An arginine stands on a loop of the target, a bacterial 1,4-alpha-glucan branching enzyme (possibly just one domain of it), offering a charged tip for hydrogen bonds and a long stem for packing. The starting nanobody reaches this arginine and the neighbouring strands and loops mainly through CDR3. All structures and binding effects described here are computed, not measured.

Target sequence: MSETQSTRDHETIRAWAEERDGRPAKIETSGEGGILRIDFRDPDDRMTVIEWEEFFEIFDESDLDFLYQEKTEDGGTSRFNKFVSAS

Starting nanobody: EVQLQASGGGLVQAGGSLRLSCAASGSLSRNAVMAWYRQSPGKERELVAKSVRGVTSYADSVKGRFTISNDAAKNTVDLQMNSLKPEDTAVYYCNAFLDTDDPDGEGWEDVWGQGTQVTVSS

Predicted complex (target, then binder):
Amino acid sequence: MSETQSTRDHETIRAWAEERDGRPAKIETSGEGGILRIDFRDPDDRMTVIEWEEFFEIFDESDLDFLYQEKTEDGGTSRFNKFVSAS
Amino acid sequence: EVQLQASGGGLVQAGGSLRLSCAASGSLSRNAVMAWYRQSPGKERELVAKSVRGVTSYADSVKGRFTISNDAAKNTVDLQMNSLKPEDTAVYYCNAFLDTDDPDGEGWEDVWGQGTQVTVSS
């Protein structure tokens, strides 16, 4: 099984995503903020690509952890990621 | 795994109403984006309405006539369609855009239901 790791470190998240051609994105909800995603393909009409600065503001204000894997079961580069509430 | 089943389509005269229902089998996270799309012959599929965490939005062509609503207890997403026009004739599809635990995935995925035909006669 690939090992799932957890982090709140902004540079770790950015580096992981950018190495995999991922871009910071959100799904719009009411008010400020949104539901965070890493976008690995062209944006669709449900997601908005944003700057990393806004991404991490939402991440910190939402008190999230970033779960990720480095490698797939077959040893390739993993794009698995998930945002979970810390509390 | 989540599966979606749309129902409620049919034939109705212009000015009439229909209610479509999308039943989900499996757990939906509260952050799932639920949507209805439609496709007319020879056209691309278009977004009609979406709902995420209680926030709704609509295509301009249906604003004021269609209402999307969620029933968490029944695990359904409904589309109430009022004041129907012949231009609303299409196959309607429900869609969920949700987190995935697939280790070979990208953290999220689309799930599509089977279509349900809506035909509005003049």

Residues are numbered sequentially along each chain, not by an antibody scheme. Each mutant is compared with the parent sequence, the best design up to that point.

## Mutant 1: Asn95 and Gly107

This mutant has aspartate in place of Asn95 and methionine in place of Gly107, both in the binder's CDR3. Asn95 hydrogen-bonds to the loop arginine, target Arg46, while Gly107 grazes target Arg79 and Asn81. Predicted affinity falls steeply, and no reliable binding pose emerges. Methionine may crowd a tight spot, but either mutation could be responsible.

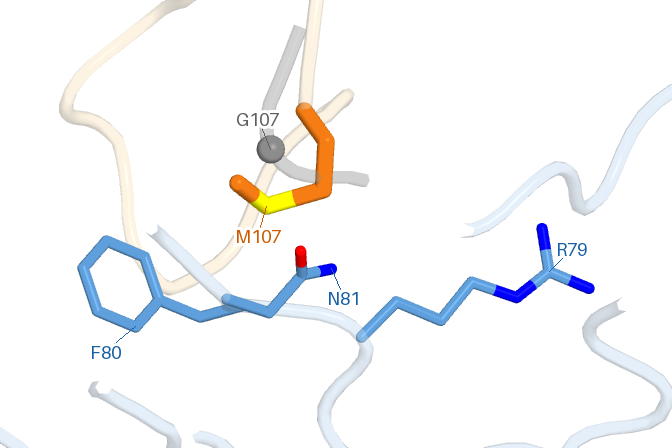
Methionine in place of Gly107 near target Arg79, Phe80 and Asn81, with the old side chain gray, the new one orange and target residues blue. Here and below, any dashes link polar atoms that lie close in one sampled model; the description keeps to bonds found in a majority of the models.

## Mutant 2: Phe97 and Gly105

CDR3 receives tyrosine in place of Phe97 and proline in place of Gly105. The phenylalanine rests against target Ile27, Arg46 and Met47, and the glycine brushes target Arg79 and Phe80. The result is a large predicted loss, with no dependable pose. The added hydroxyl may fit poorly, or proline may distort the loop.

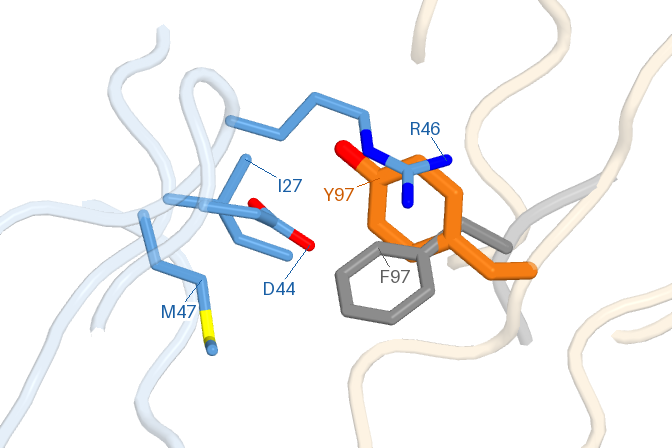
Tyrosine in place of Phe97, laid onto the parent's pose, with target Ile27, Asp44, Arg46 and Met47.

## Mutant 3: Phe97

Leucine in place of Phe97 removes the ring that lies against target Ile27, Arg46 and Met47. The mutation is predicted to boost binding, and it joins the parent sequence.

Leu97 packs only against Arg46, but the binder's framework now takes part: Tyr37 hydrogen-bonds to target Asp45 and Arg46, and Leu47 leans on Asp45. The smaller side chain probably lets this target loop settle closer to the framework.

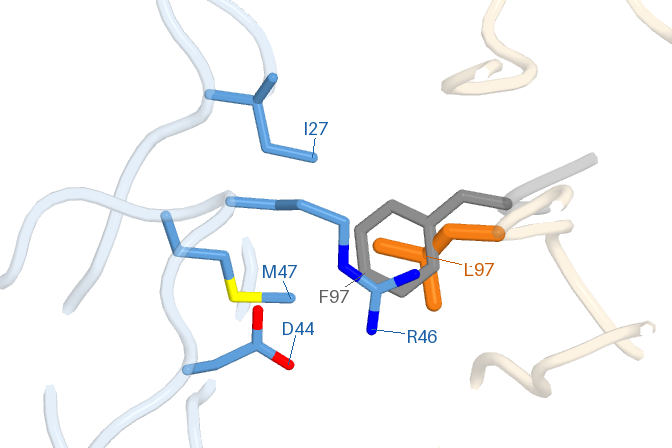
Leucine in place of Phe97, with target Ile27, Asp44, Arg46 and Met47.

## Mutant 4: Glu106

Here CDR3 carries serine in place of Glu106. The glutamate forms salt bridges with target Arg41 and Arg79, packs against Phe40 and Arg79, and hydrogen-bonds through its backbone to Asn81. Computed binding goes down.

Serine keeps the Phe40 contact and the backbone bond, but the salt bridges vanish and binder Trp108 slips off target Arg37. A short, neutral side chain apparently cannot satisfy this positive patch.

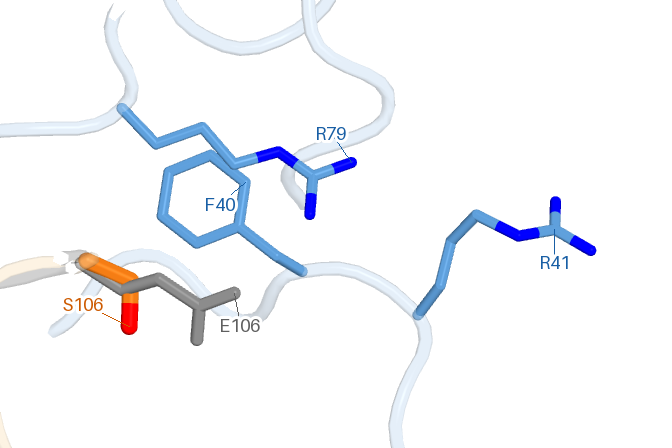
Serine in place of Glu106, with target Phe40, Arg41 and Arg79.

## Mutant 5: Gly105 and Glu109

Serine in place of Gly105 is combined with alanine in place of Glu109, both in CDR3. In the current parent, Gly105 shares a backbone hydrogen bond with target Phe80, and Glu109 only skims target Arg41. The mutant comes out ahead in the prediction, so both mutations are carried forward.

Ser105 retains the backbone bond, Ala109 makes no lasting contact, and binder Thr100 gains a backbone hydrogen bond to target Lys82. The loop may sit more favorably, though neither mutation can be credited alone.

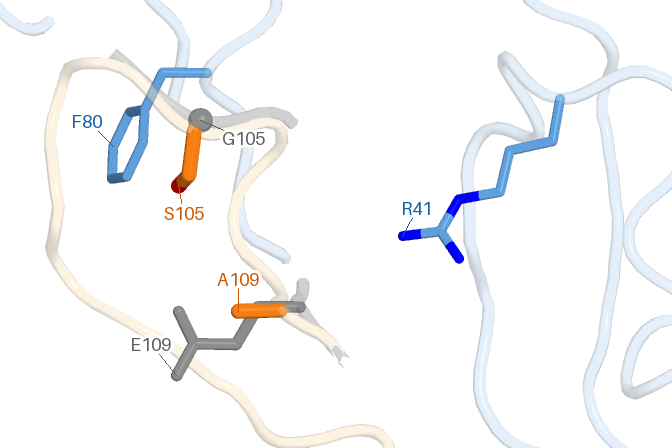
Serine in place of Gly105 and alanine in place of Glu109, with target Arg41 and Phe80.

## Mutant 6: Lys50

In CDR2, alanine in place of Lys50 shortens a side chain that lies along target Arg46 and hydrogen-bonds to its backbone. This is predicted to diminish binding. Alanine hardly reaches Arg46, which suggests that lysine's length and polar tip help hold the target loop.

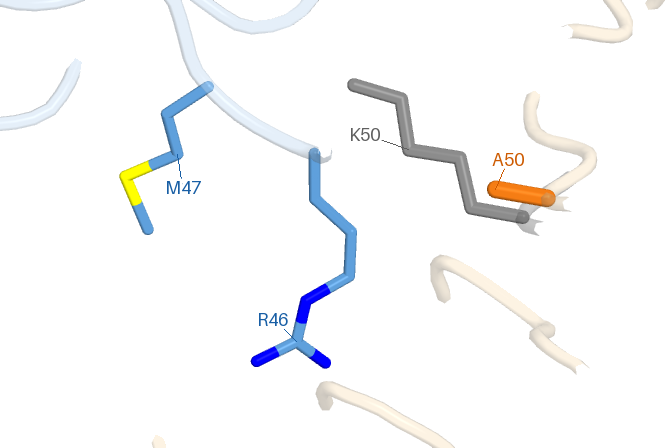
Alanine in place of Lys50, with target Arg46 and Met47.

## Mutant 7: Val52

Glutamine in place of Val52 alters a CDR2 residue nestled against target Ile27 and Thr29. Computed binding drops sharply, and the complex has no trustworthy pose. A longer, polar side chain is probably ill suited to this compact, largely nonpolar contact.

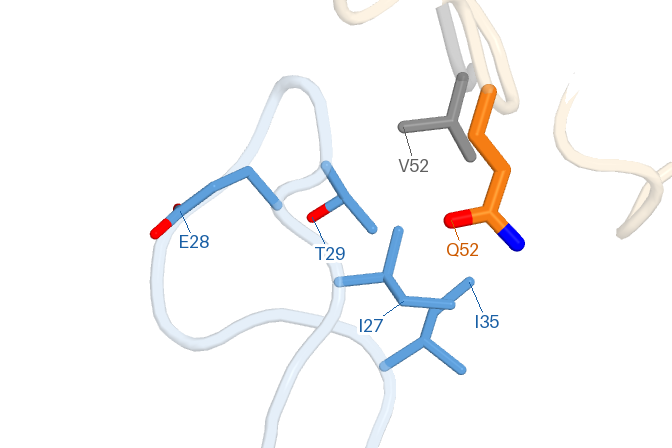
Glutamine in place of Val52, with target Ile27, Glu28, Thr29 and Ile35.

## Mutant 8: Gly107

The binder now has lysine in place of Gly107, which lightly touches target Phe80, Asn81 and Lys82. Predicted affinity falls a long way, and no convincing pose is found. As with methionine earlier, there may be no room for a side chain, or the loop may need glycine's flexibility. Repulsion from Lys82 could add to the cost.

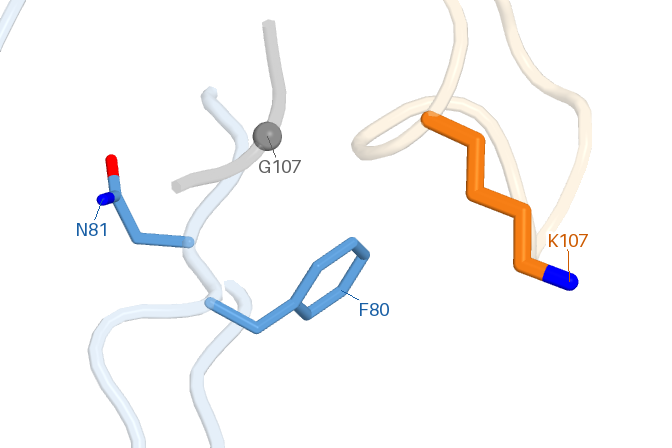
Lysine in place of Gly107, laid onto the parent's pose, with target Phe80 and Asn81.

## Mutant 9: Arg53 and Asn95

This mutant pairs asparagine in place of Arg53, in CDR2, with glutamine in place of Asn95, in CDR3. Arg53 lies across target Thr29 and Ile35, and Asn95 hydrogen-bonds to target Arg46. It comes out far behind in the prediction, lacking a reliable pose. Shortening residue 53 may sacrifice packing, and lengthening residue 95 may misplace its amide; the effects cannot be separated.

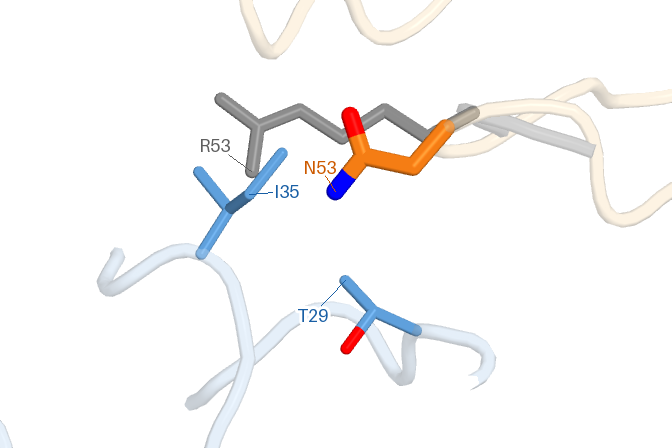
Asparagine in place of Arg53, with target Thr29 and Ile35.

## Mutant 10: Glu106 and Asp110

CDR3 takes aspartate in place of Glu106 and glutamine in place of Asp110. Glu106 pairs with target Arg41 and Arg79, and Asp110 with Arg41 and Arg46. The outcome is a predicted loss.

Asp106 keeps its packing and backbone bond but forms no salt bridge, while Gln110 only hydrogen-bonds to Arg46. Binder Trp108 picks up target Ile35, yet binder Lys50 loses its bond to the Arg46 backbone and Asp99 its salt bridge to target Arg37. Reach seems to matter at 106 and charge at 110, although their shares are unknown.

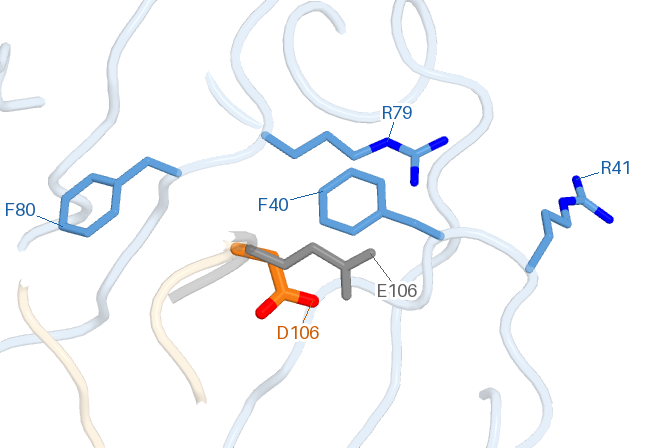
Aspartate in place of Glu106, with target Phe40, Arg41, Arg79 and Phe80.

## Mutant 11: Asp110

Tyrosine in place of Asp110 puts a ring where the binder's carboxylate meets target Arg41 and Arg46. The mutation is predicted to diminish binding greatly.

Tyrosine packs against these arginines and hydrogen-bonds to target Asp44, but binder Arg53 leaves target Thr29 and Leu97 leaves Arg46. The new contacts seem a poor exchange for the salt bridges, and the bulk may shift the binder.

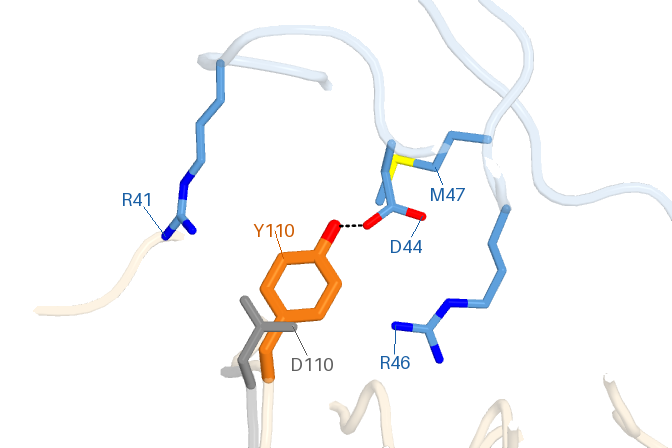
Tyrosine in place of Asp110, with target Arg41, Asp44, Arg46 and Met47.

## Mutant 12: Asn95

With tyrosine in place of Asn95, the binder changes only the amide that hydrogen-bonds to target Arg46. Computed binding goes down substantially.

Tyr95 finds no stable partner, and binder Val33, Tyr37 and Leu47 all lose contact with Arg46. The ring probably disrupts the pocket around the arginine. Together with the aspartate and glutamine mutants, this is consistent with a need for a small, neutral amide.

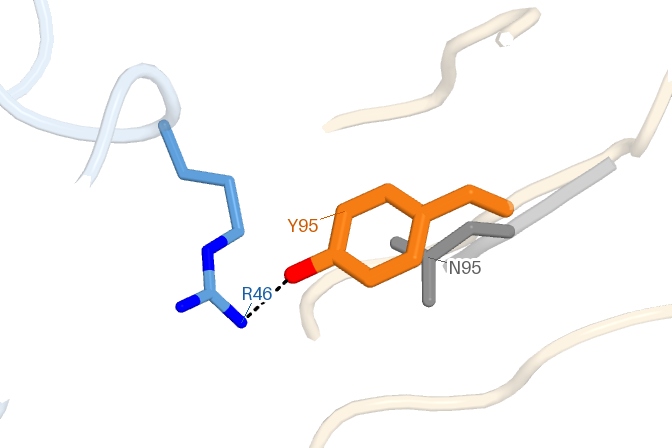
Tyrosine in place of Asn95, with target Arg46.

## Mutant 13: Asp101

Isoleucine in place of Asp101 replaces the CDR3 residue that forms a salt bridge with target Lys82. A large predicted loss follows, with no credible pose. A branched hydrocarbon cannot pair with lysine, which may leave this part of the loop unanchored.

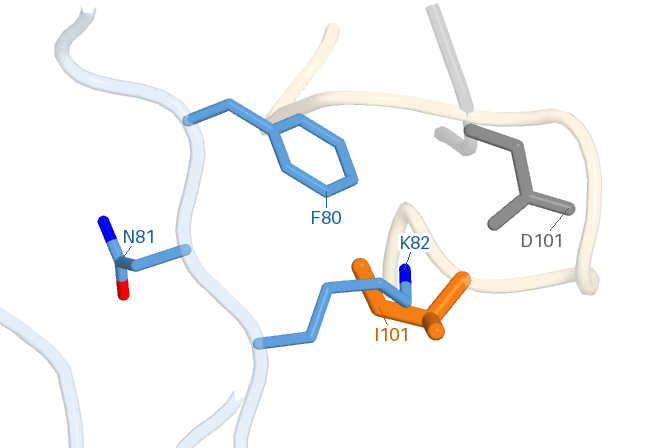
Isoleucine in place of Asp101, laid onto the parent's pose, with target Phe80, Asn81 and Lys82.

## Mutant 14: Asp101

Glutamate in place of Asp101 lengthens the same partner of target Lys82. Predicted affinity is essentially unchanged, and the parent sequence keeps aspartate. Glutamate preserves the salt bridge and also packs against the lysine. Set beside isoleucine, it suggests that charge matters more here than exact length.

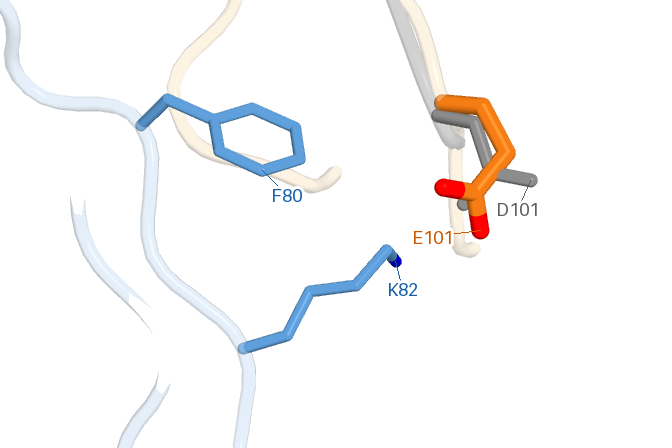
Glutamate in place of Asp101, with target Phe80 and Lys82.

## Mutant 15: Leu97 and Gly107

CDR3 now has glycine in place of Leu97 and isoleucine in place of Gly107. Leu97 rests on target Arg46, and Gly107 just meets target Phe80, Asn81 and Lys82. Computed binding plunges, leaving no well-defined pose. Bulk at 107 could suffice to explain this, given the lysine mutant, but removing the leucine may also open a gap beside Arg46.

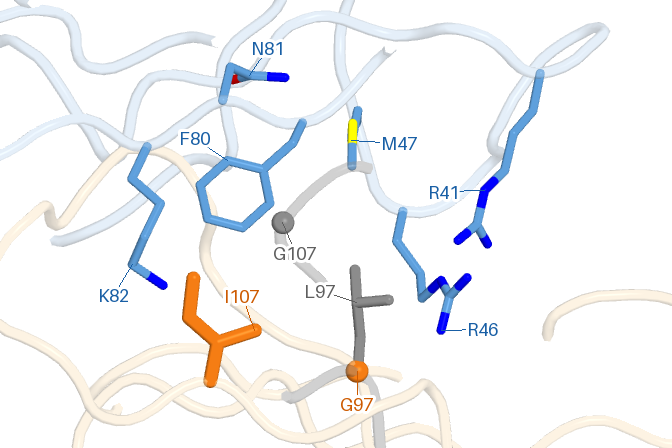
Isoleucine in place of Gly107 and glycine in place of Leu97, laid onto the parent's pose, with target Arg41, Arg46, Met47, Phe80, Asn81 and Lys82.

## Mutant 16: Lys50 and Leu97

Methionine in place of Lys50 accompanies isoleucine in place of Leu97. Both original binder residues pack against target Arg46, and the lysine also bonds to its backbone. The pair comes out far behind in the prediction.

Both replacements still touch Arg46, but the hydrogen bond is gone, as it was with alanine, and binder Val33 loses its contact with the arginine. The missing amine and isoleucine's different branching may each contribute.

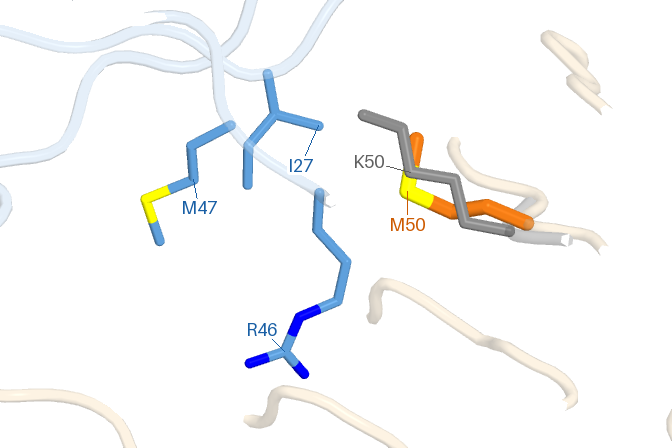
Methionine in place of Lys50, with target Ile27, Arg46 and Met47.

## What the target asks of a binder

The best design is mutant 5, with leucine in place of Phe97, serine in place of Gly105 and alanine in place of Glu109. It comes out far ahead of the start in the prediction, and its modelled interface is moderately confident.

Final nanobody: EVQLQASGGGLVQAGGSLRLSCAASGSLSRNAVMAWYRQSPGKERELVAKSVRGVTSYADSVKGRFTISNDAAKNTVDLQMNSLKPEDTAVYYCNALLDTDDPDSEGWADVWGQGTQVTVSS

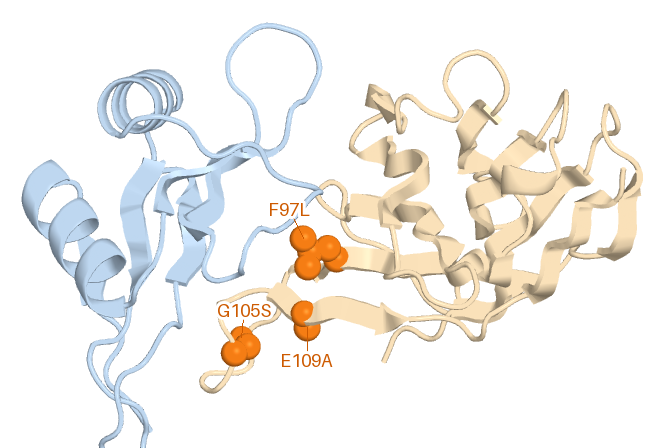
The final complex, with the target pale blue, the binder pale orange and side chains that differ from the start as orange spheres.

The predictions favor a close-fitting pocket for target Arg46. Binder Asn95 supplies a small amide, Lys50 a long hydrogen-bond donor and Leu97 a medium-sized hydrophobic side chain, supported by Val33, Tyr37 and Leu47.

They also favor acids opposite the target's positive charges: a long glutamate at binder position 106 for Arg41 and Arg79, aspartate at 110 for Arg41 and Arg46, and either acid at 101 for Lys82. Binder Asp99 pairs with target Arg37 and Trp108 packs against Arg37, Arg41 and Met47, although neither binder residue is varied here. Against target Ile27 and Thr29, compact, nonpolar Val52 is preferred to glutamine.

The changes to avoid, by these predictions, are neutralizing the acids at 101, 106 or 110, removing the amine at 50, and adding bulk at Asn95 or Gly107. That glycine scarcely touches the target, yet every mutant that replaces it shows a large predicted loss.